# Tuning an antibody Fv against a DUF2922 protein

The surface this antibody covers is made of one face of a helix, hydrophobic side chains from the neighbouring strands, and the loops at either end of the helix. It belongs to a DUF2922 domain-containing protein from Acetobacterium. Every structure here is a computed model, and every binding outcome is a prediction drawn from those models, not a measurement.

Target sequence: MAANTILQLTFKRSDLKTTTMSITNPKPGLTVDAVNTAMAGIIAKNIFAPDGMDLISKAKAELVVTDTTSFSMS

Starting Fv: VH: EVKLLESGGGLVQPGGSLKLSCAASGFSIDDEIMNWVRQAPGKGLEWIGEIDPLINWKNYTPSLKDKFIISRDNAKNTLYLQMIKVRSEDTALYYCVRERPTGFDFDSWGQGTLVTVSA VL: QAVVTQESALTTSPGETVTLTCRSSTGAAAARYLVNWVQEKPDHLFTGLIGGKLNRIPGVPARFSGSLIGDKAALTITGAQTEDEAIYFCALESLSFVVFGGGTKLTVL

Predicted complex (target, then binder):
Amino acid sequence: MAANTILQLTFKRSDLKTTTMSITNPKPGLTVDAVNTAMAGIIAKNIFAPDGMDLISKAKAELVVTDTTSFSMS
Amino acid sequence: EVKLLESGGGLVQPGGSLKLSCAASGFSIDDEIMNWVRQAPGKGLEWIGEIDPLINWKNYTPSLKDKFIISRDNAKNTLYLQMIKVRSEDTALYYCVRERPTGFDFDSWGQGTLVTVSA
Amino acid sequence: QAVVTQESALTTSPGETVTLTCRSSTGAAAARYLVNWVQEKPDHLFTGLIGGKLNRIPGVPARFSGSLIGDKAALTITGAQTEDEAIYFCALESLSFVVFGGGTKLTVL
């Protein structure tokens, strides 16, 4: 059975709400340091976002693995 | 010395598929943001998309996201662009471009590989 | 989607200072984007000049500098050389996209 892997990155916005970005099939063997560095880079680029709602900090990061088992119905 | 060498271009019919390669040397593509950019005849530059080195996050120009798939093979130090259901407007020189994550600078460009879409 | 506007053509002379500009249709583009400058010489030879933090890319001559002027990004060539005759593109980068300007053809006579 193939597993679906999604990296979910949650950030705090300048309006104090949160937003979550989902990355499908992320790099295997993610480390905390790689994820932290990636989130810092996202904040650095998004501070110039045209919608005016900047990301100001990291809130959380989660690796979600979904494994599906199908049962045949006959 | 940093070098990027695109290949895999050529003549392709409308509706066909093509996979472009970019062989990198002098650095590891696992360390850099890698981009594809194209230039149609008589036109300017159009960014196709990127793949980040840390988490493999991929971004594409919105109008192109269902037409192209960016991937890489770290063992071969090679970046790929899969082209799907090509159309005549996809005729262009296709460039592989390195972007340094420290300064977000597009510092190194390949020579391009020509894709021609014609019946 | 933002439209990036550059001068279509500029003419200068060797030794002169020339400034190329780059503007987004969404206004204050320079304040809202990382801006790169890229040089194209014949036959489609592209070279990065200025990076997104206004850094001069290593190996680029000191006469090239990047700046932000009002709501525009600017590339200044201080003491233009005949070999600077080229097409110059700006690229505006945000998190999810990059948009190139149409390019400025610089002629050095």

Binder residues carry H: for the heavy chain or L: for the light chain, and target residues have no prefix. Numbering is sequential along each chain and follows no antibody scheme.

In the starting model, CDR-H2 lies across the helix and strands, H:D30 forms a salt bridge with K27, and H:E50, H:E99 and L:E93 all pair with K45. Each mutant is made from the best design so far, the incumbent, and compared with it.

## 1. H:D30S+H:W57D

H:D30 in CDR-H1 pairs with K27, while H:W57 in CDR-H2 rests against M21, I23 and I42. In which direction does H:D30S+H:W57D shift affinity?

Downward; predicted affinity drops, and the starting design remains the incumbent. The model finds no reliable placement for the mutant. Losing a salt bridge and putting a carboxylate on a hydrophobic patch could both hurt, and this mutant cannot separate the two.

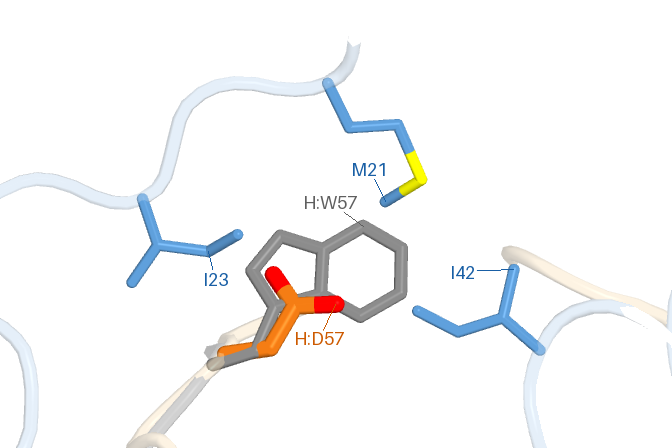
H:W57D beside M21, I23 and I42, with the old side chain gray, the new one orange and the target's residues blue. Each close-up shows one of several predicted models, with close polar atoms joined by dashes; the text counts only contacts that most of the models share.

## 2. H:W57M

Here the tryptophan covering M21, I23 and I42 changes alone. Does H:W57M raise, lower or preserve binding?

It raises predicted binding, and the mutant becomes the incumbent. H:M57 keeps the contacts with I23 and I42, while L:L95 now reaches M21. A slimmer, flexible side chain that is still hydrophobic probably suits the patch and leaves room for the light chain.

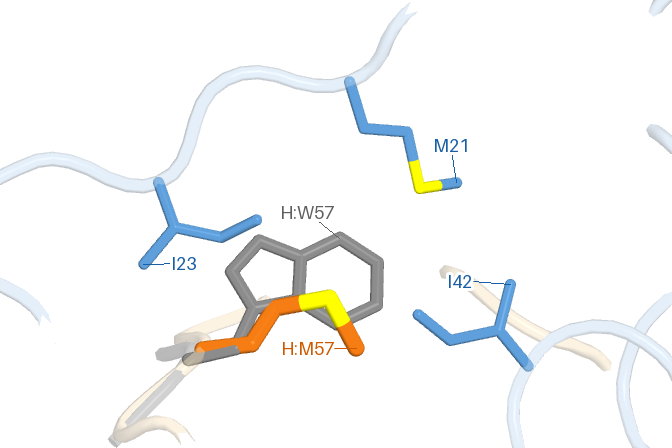
H:W57M with target residues M21, I23 and I42.

## 3. H:D52N

H:D52 sits in CDR-H2 and makes no lasting contact with the target. Is H:D52N, which trades its charge for a neutral amide, a stronger binder?

No, it is predicted to be weaker, and the incumbent stays. H:N52 has no regular partner on the target either, but neighbouring H:P53 loses its backbone hydrogen bond to K27. This suggests that H:52 acts indirectly, by influencing how the loop sits.

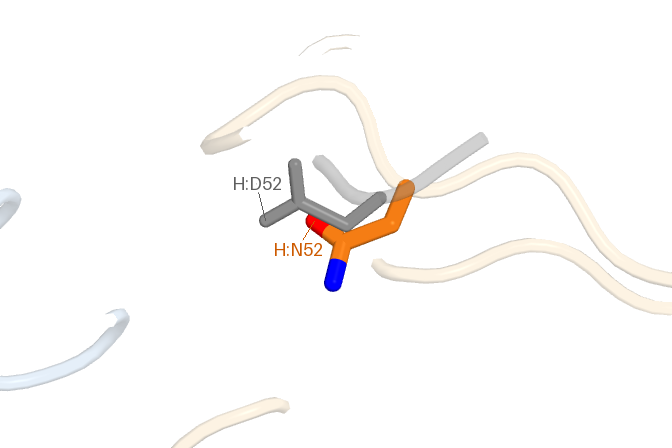
H:D52N, with no target residue near enough to be drawn.

## 4. H:L54T+H:I55Q

In CDR-H2, H:L54 lies on helix residues A34, T37 and A38. H:I55 nestles among L7, I23, L30 and A38 and shares a backbone hydrogen bond with K27. Would you classify H:L54T+H:I55Q as affinity-enhancing, affinity-reducing or neutral?

Strongly affinity-reducing, by prediction, so both mutations are dropped. No dependable complex emerges. Two polar side chains probably make poor partners for this largely nonpolar surface, though the share of each is unknown.

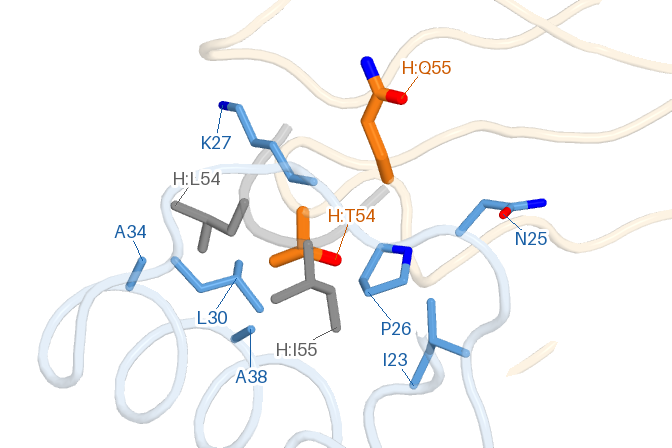
H:L54T+H:I55Q laid onto the incumbent's pose, near I23, K27, L30, A34 and A38.

## 5. H:N56L+L:Y33E

H:N56 in CDR-H2 leans on K27, and L:Y33 in CDR-L1 just grazes F48. For binding, is H:N56L+L:Y33E an upgrade or a downgrade?

A predicted downgrade, which leaves the incumbent in place. H:L56 still meets K27 and L:E33 lies against I47, but H:F104 loses its contact with A44. A charge beside hydrophobic I47 may be unfavourable, although the leucine could also be responsible.

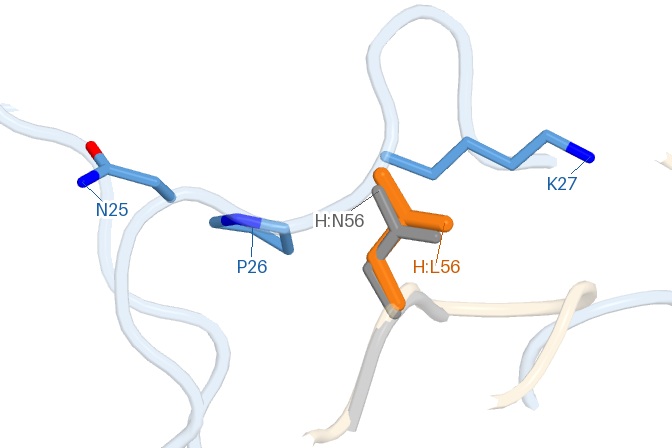
H:N56L with target residues N25, P26 and K27.

## 6. H:I55M+L:L34V

H:I55 fills the hollow between L7, I23, L30 and A38, and L:L34 in CDR-L1 rests on K45. Does H:I55M+L:L34V reduce how well the binder holds on?

Yes, the predicted hold is greatly reduced, and the mutant is set aside. Its position on the target is too uncertain to read contacts from. Both mutations keep hydrophobic character, so shape probably matters at one or both sites: methionine lacks isoleucine's branch, and valine is shorter than leucine.

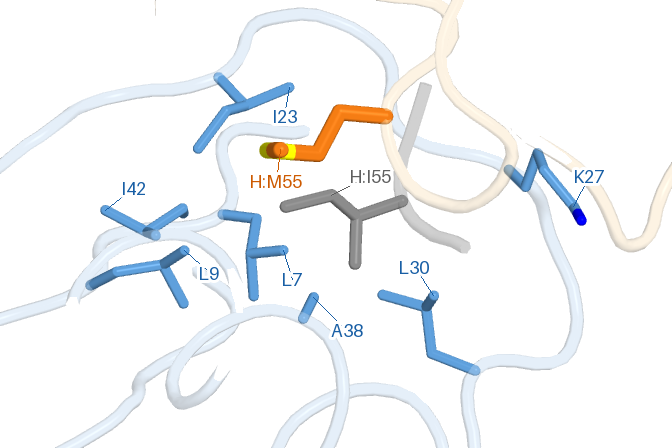
H:I55M among L7, L9, I23, K27, L30, A38 and I42.

## 7. L:S94D+L:L95G

In CDR-L3, L:S94 only brushes K45. L:L95 contacts M21, I42, K45 and N46, and its backbone hydrogen-bonds to that of K45. Which way does L:S94D+L:L95G move affinity?

Downward; affinity is expected to fall sharply, and the incumbent stands. The modelled binder has no well-defined seat. Glycine removes a side chain that spans strand and helix and may also loosen the loop. That is a plausible cause, but the added aspartate cannot be excluded.

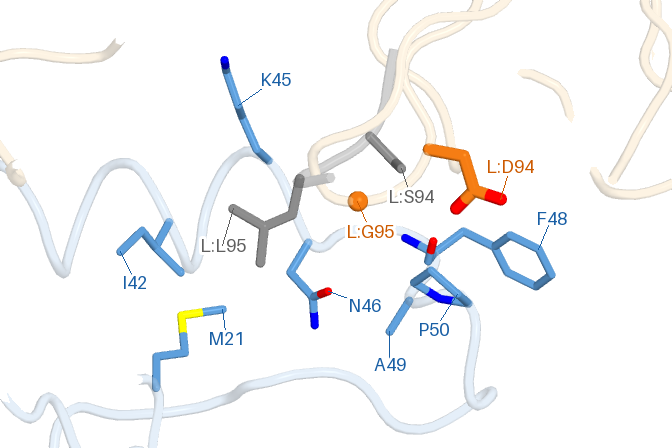
L:S94D+L:L95G laid onto the incumbent's pose, near M21, I42, K45, N46 and F48.

## 8. H:D52N+H:N56G+H:G103S+H:F104L

In CDR-H2, H:N56 touches K27, and in CDR-H3, H:F104 covers A44 and K45. Neither H:D52 nor H:G103 consistently meets the target. Do these four mutations raise, lower or preserve binding?

They lower predicted binding, so the mutant is not kept. H:L104 retains only K45, and the other three new residues make no stable contact. H:P101 gains T37 and L:L34 gains A44, but H:L54 leaves A38, and both H:P53 and H:I55 lose their backbone hydrogen bonds to K27. The loosening of CDR-H2 probably outweighs the gains.

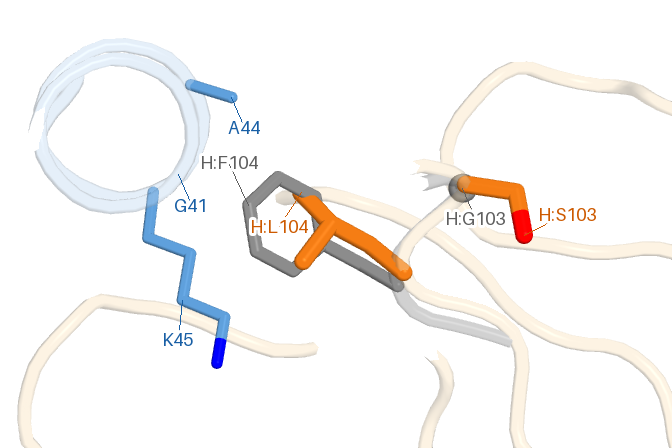
H:G103S+H:F104L near G41, A44 and K45, with the incumbent laid onto the mutant's pose.

## 9. L:E93D

L:E93 in CDR-L3 is one of the acidic residues paired with K45. Is L:E93D, with its shorter side chain, a stronger binder?

No, it is predicted to bind about as well, and the incumbent keeps its glutamate. L:D93 preserves the salt bridge and lies against K45. The negative charge seems to matter more here than the exact reach.

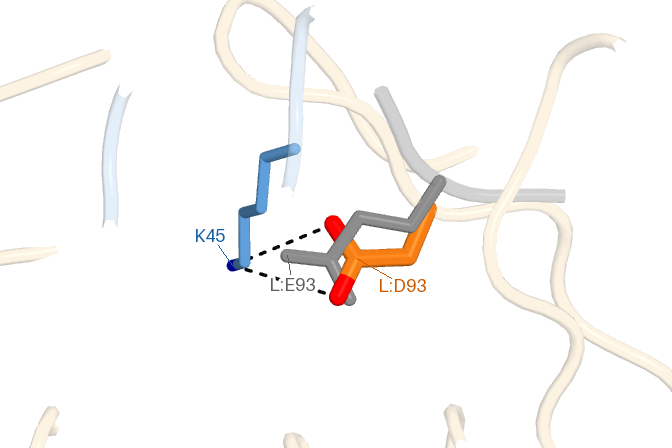
L:E93D beside target residue K45.

## 10. H:I55L+L:F97L

H:I55 contacts L7, I23, L30 and A38, whereas L:F97 in CDR-L3 has no persistent target contact. Is H:I55L+L:F97L an upgrade or a downgrade for binding?

A large predicted downgrade, and neither mutation is retained. The model cannot place this mutant with confidence. Leucine differs from isoleucine only in where it branches, so the hollow may be selective for shape. Alternatively, L:F97 may support the binding loops from within the antibody.

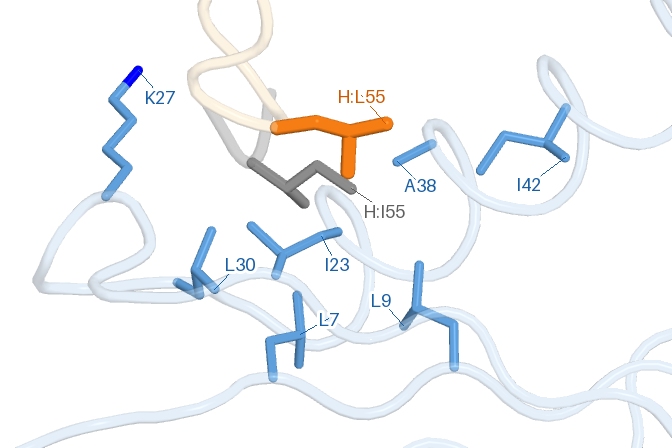
H:I55L among L7, L9, I23, K27, L30, A38 and I42.

## 11. H:D30K

H:D30 supplies the salt bridge from CDR-H1 to K27. Is H:D30K affinity-enhancing, affinity-reducing or neutral?

Affinity-reducing in the prediction, so the aspartate stays. H:K30 makes only glancing contact with K27, and the salt bridge is gone. Because this mutation comes alone, it is good evidence that K27 prefers an acidic neighbour to another positive charge.

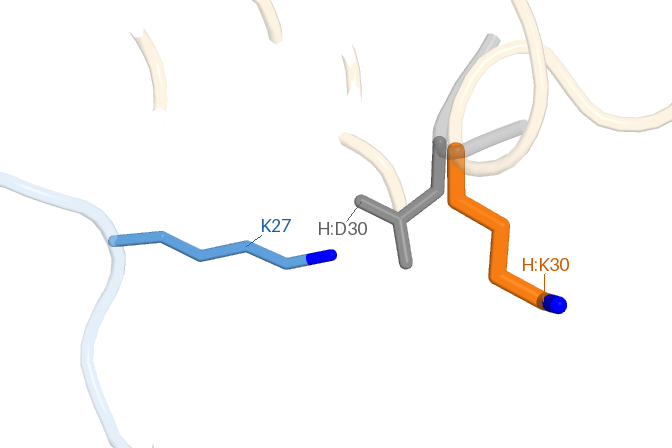
H:D30K beside target residue K27.

## 12. H:I55G+H:M57L+L:Y33G+L:S94T

H:I55 occupies its hydrophobic hollow and H:M57 covers I23 and I42, while L:Y33 and L:S94 lightly touch F48 and K45, respectively. Do these four mutations weaken the binder's hold?

Yes, the computed hold is much weaker, and the incumbent is unchanged. No trustworthy bound arrangement is found. Emptying the hollow with glycine is a likely contributor, but the other mutations cannot be judged individually.

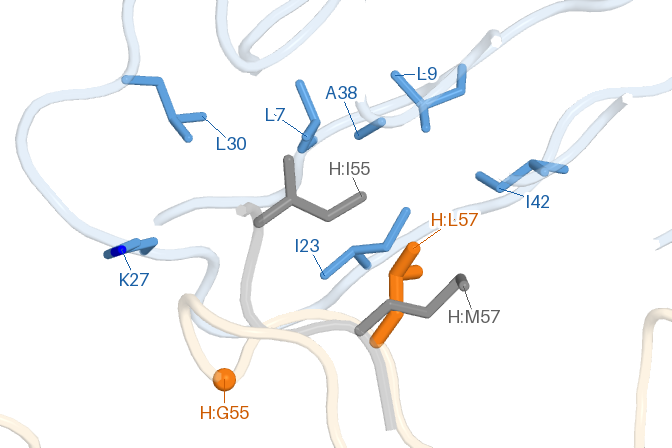
H:I55G+H:M57L laid onto the incumbent's pose, near L7, I23, L30, A38 and I42.

## 13. H:P53G+H:T102I+H:F104L+L:A29G

The backbone of H:P53 hydrogen-bonds to K27, and H:F104 sits on A44 and K45. H:T102 in CDR-H3 and L:A29 in CDR-L1 have no regular target partner. In which direction does this combination shift affinity?

Upward; predicted affinity rises, and all four mutations pass into the new incumbent. H:G53 keeps the hydrogen bond, H:I102 brushes T37, H:L104 settles on G41 and K45, and L:G29 remains uninvolved. H:D30 adds packing and a backbone hydrogen bond to K27, and H:N56 bonds to the backbone of N25. H:I55 gives up L30 and its backbone bond with K27.

Glycine may let CDR-H2 readjust while leucine fits closer to the helix, but no single mutation can be credited.

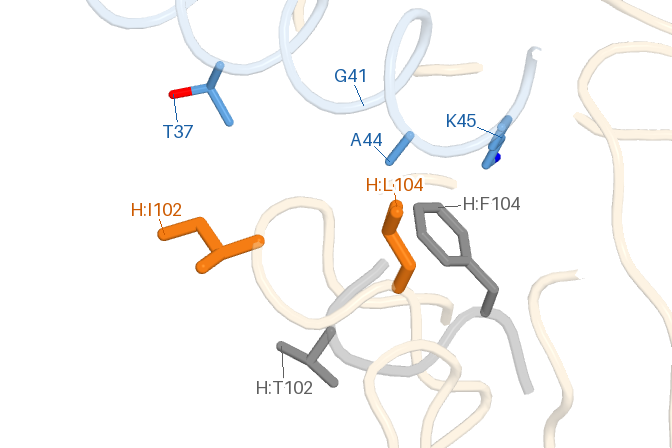
H:T102I+H:F104L with target residues T37, G41, A44 and K45.

## 14. H:D52N+H:N56G

In the incumbent, H:D52 grazes A38, while H:N56 lies on P26 and hydrogen-bonds to the backbone of N25. Does H:D52N+H:N56G raise, lower or preserve binding?

It raises predicted binding, and this mutant becomes the incumbent. H:N52 still grazes A38, and H:G56 skims I23, N25 and K27. H:I55 recovers L30 and its backbone bond with K27 while leaving I23. H:P101 gains T37, and H:G53 loses its bond to K27.

H:D52N fares worse in mutant 3, as does the set containing both mutations in mutant 8. Both of those have proline at H:53. With glycine there, the loop may be free to seat H:I55 more favourably, although the backgrounds also differ elsewhere.

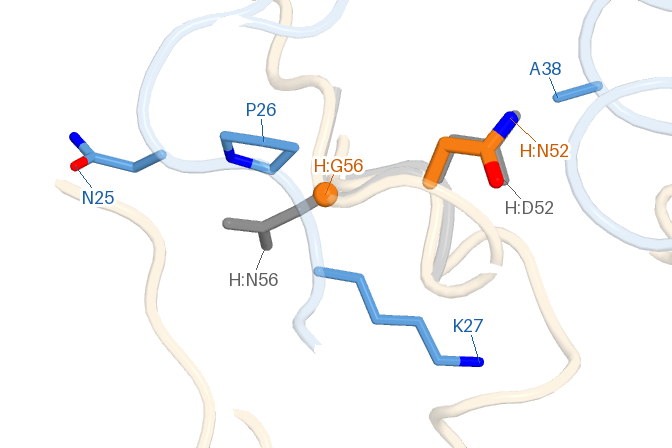
H:D52N+H:N56G with target residues N25, P26, K27 and A38.

## 15. H:I55Y+L:Y33M

H:I55 now contacts L7, L30, V35 and A38 and bonds to the K27 backbone, while L:Y33 rests on F48. Is H:I55Y+L:Y33M a stronger binder?

No, it is predicted to be far weaker, and the incumbent stays. H:Y55 lies on I23 and P26 instead, and L:M33 has no lasting contact. H:L54 leaves T37 and takes over L30 and the K27 backbone bond, H:D31 pairs with K27, and H:M57 loses I23 and I42. Tyrosine seems too bulky for the hollow and may push the loop out of register, with the lost F48 contact possibly adding to the cost.

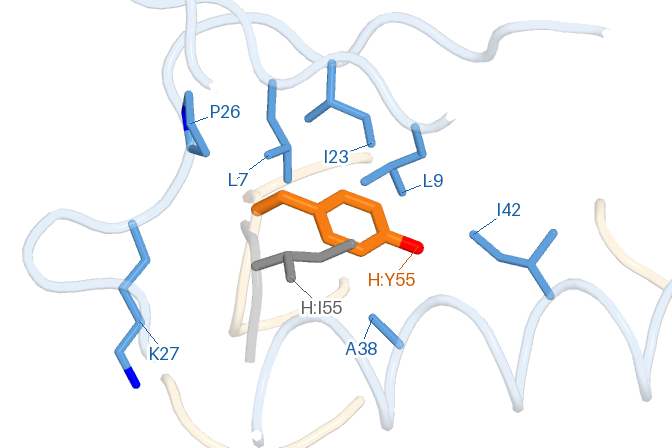
H:I55Y among L7, L9, I23, P26, K27, A38 and I42.

## The resulting design and what the target wants

The best design is mutant 14, predicted to bind far better than the start, with a modelled interface of moderate confidence. It carries H:D52N+H:P53G+H:N56G+H:W57M+H:T102I+H:F104L+L:A29G.

Its sequence: VH: EVKLLESGGGLVQPGGSLKLSCAASGFSIDDEIMNWVRQAPGKGLEWIGEINGLIGMKNYTPSLKDKFIISRDNAKNTLYLQMIKVRSEDTALYYCVRERPIGLDFDSWGQGTLVTVSA VL: QAVVTQESALTTSPGETVTLTCRSSTGAGAARYLVNWVQEKPDHLFTGLIGGKLNRIPGVPARFSGSLIGDKAALTITGAQTEDEAIYFCALESLSFVVFGGGTKLTVL

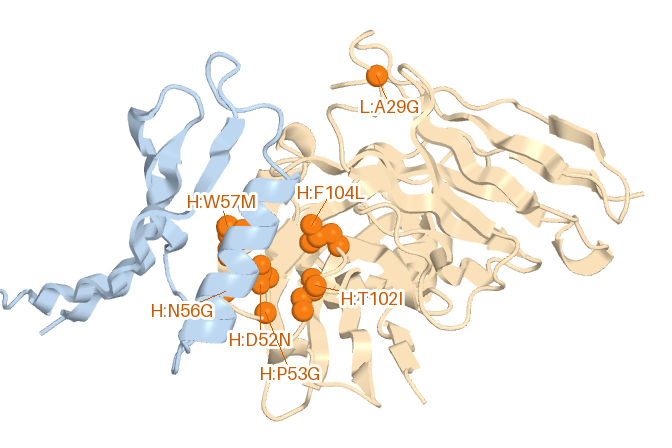
The whole final complex, with the target pale blue, the binder pale orange and side chains that differ from the start as orange spheres.

The predictions favor aliphatic and other slim hydrophobic side chains across the helix and strands: leucine at H:54, H:104 and L:95, isoleucine at H:55, and methionine over tryptophan at H:57. Of these, only the H:57 preference rests on a lone mutation. Every mutant that replaces H:I55 fares far worse, though each carries another change too.

They also favor acidic partners for the two lysines: H:D30 for K27, and H:E50, H:E99 and L:E93 for K45, with aspartate serving about equally at L:93. At the rim, L:R32 pairs with D54 and joins L:Y33 on F48, while L:L34 covers A44 and K45.

Avoid a positive charge at H:30, and be wary of polar residues or glycine at the hydrophobic positions and of any change in shape at H:55. Choose H:52, H:53 and H:56 together, since the predictions favor asparagine, glycine and glycine there as a set, and the same mutations can fare differently in another background.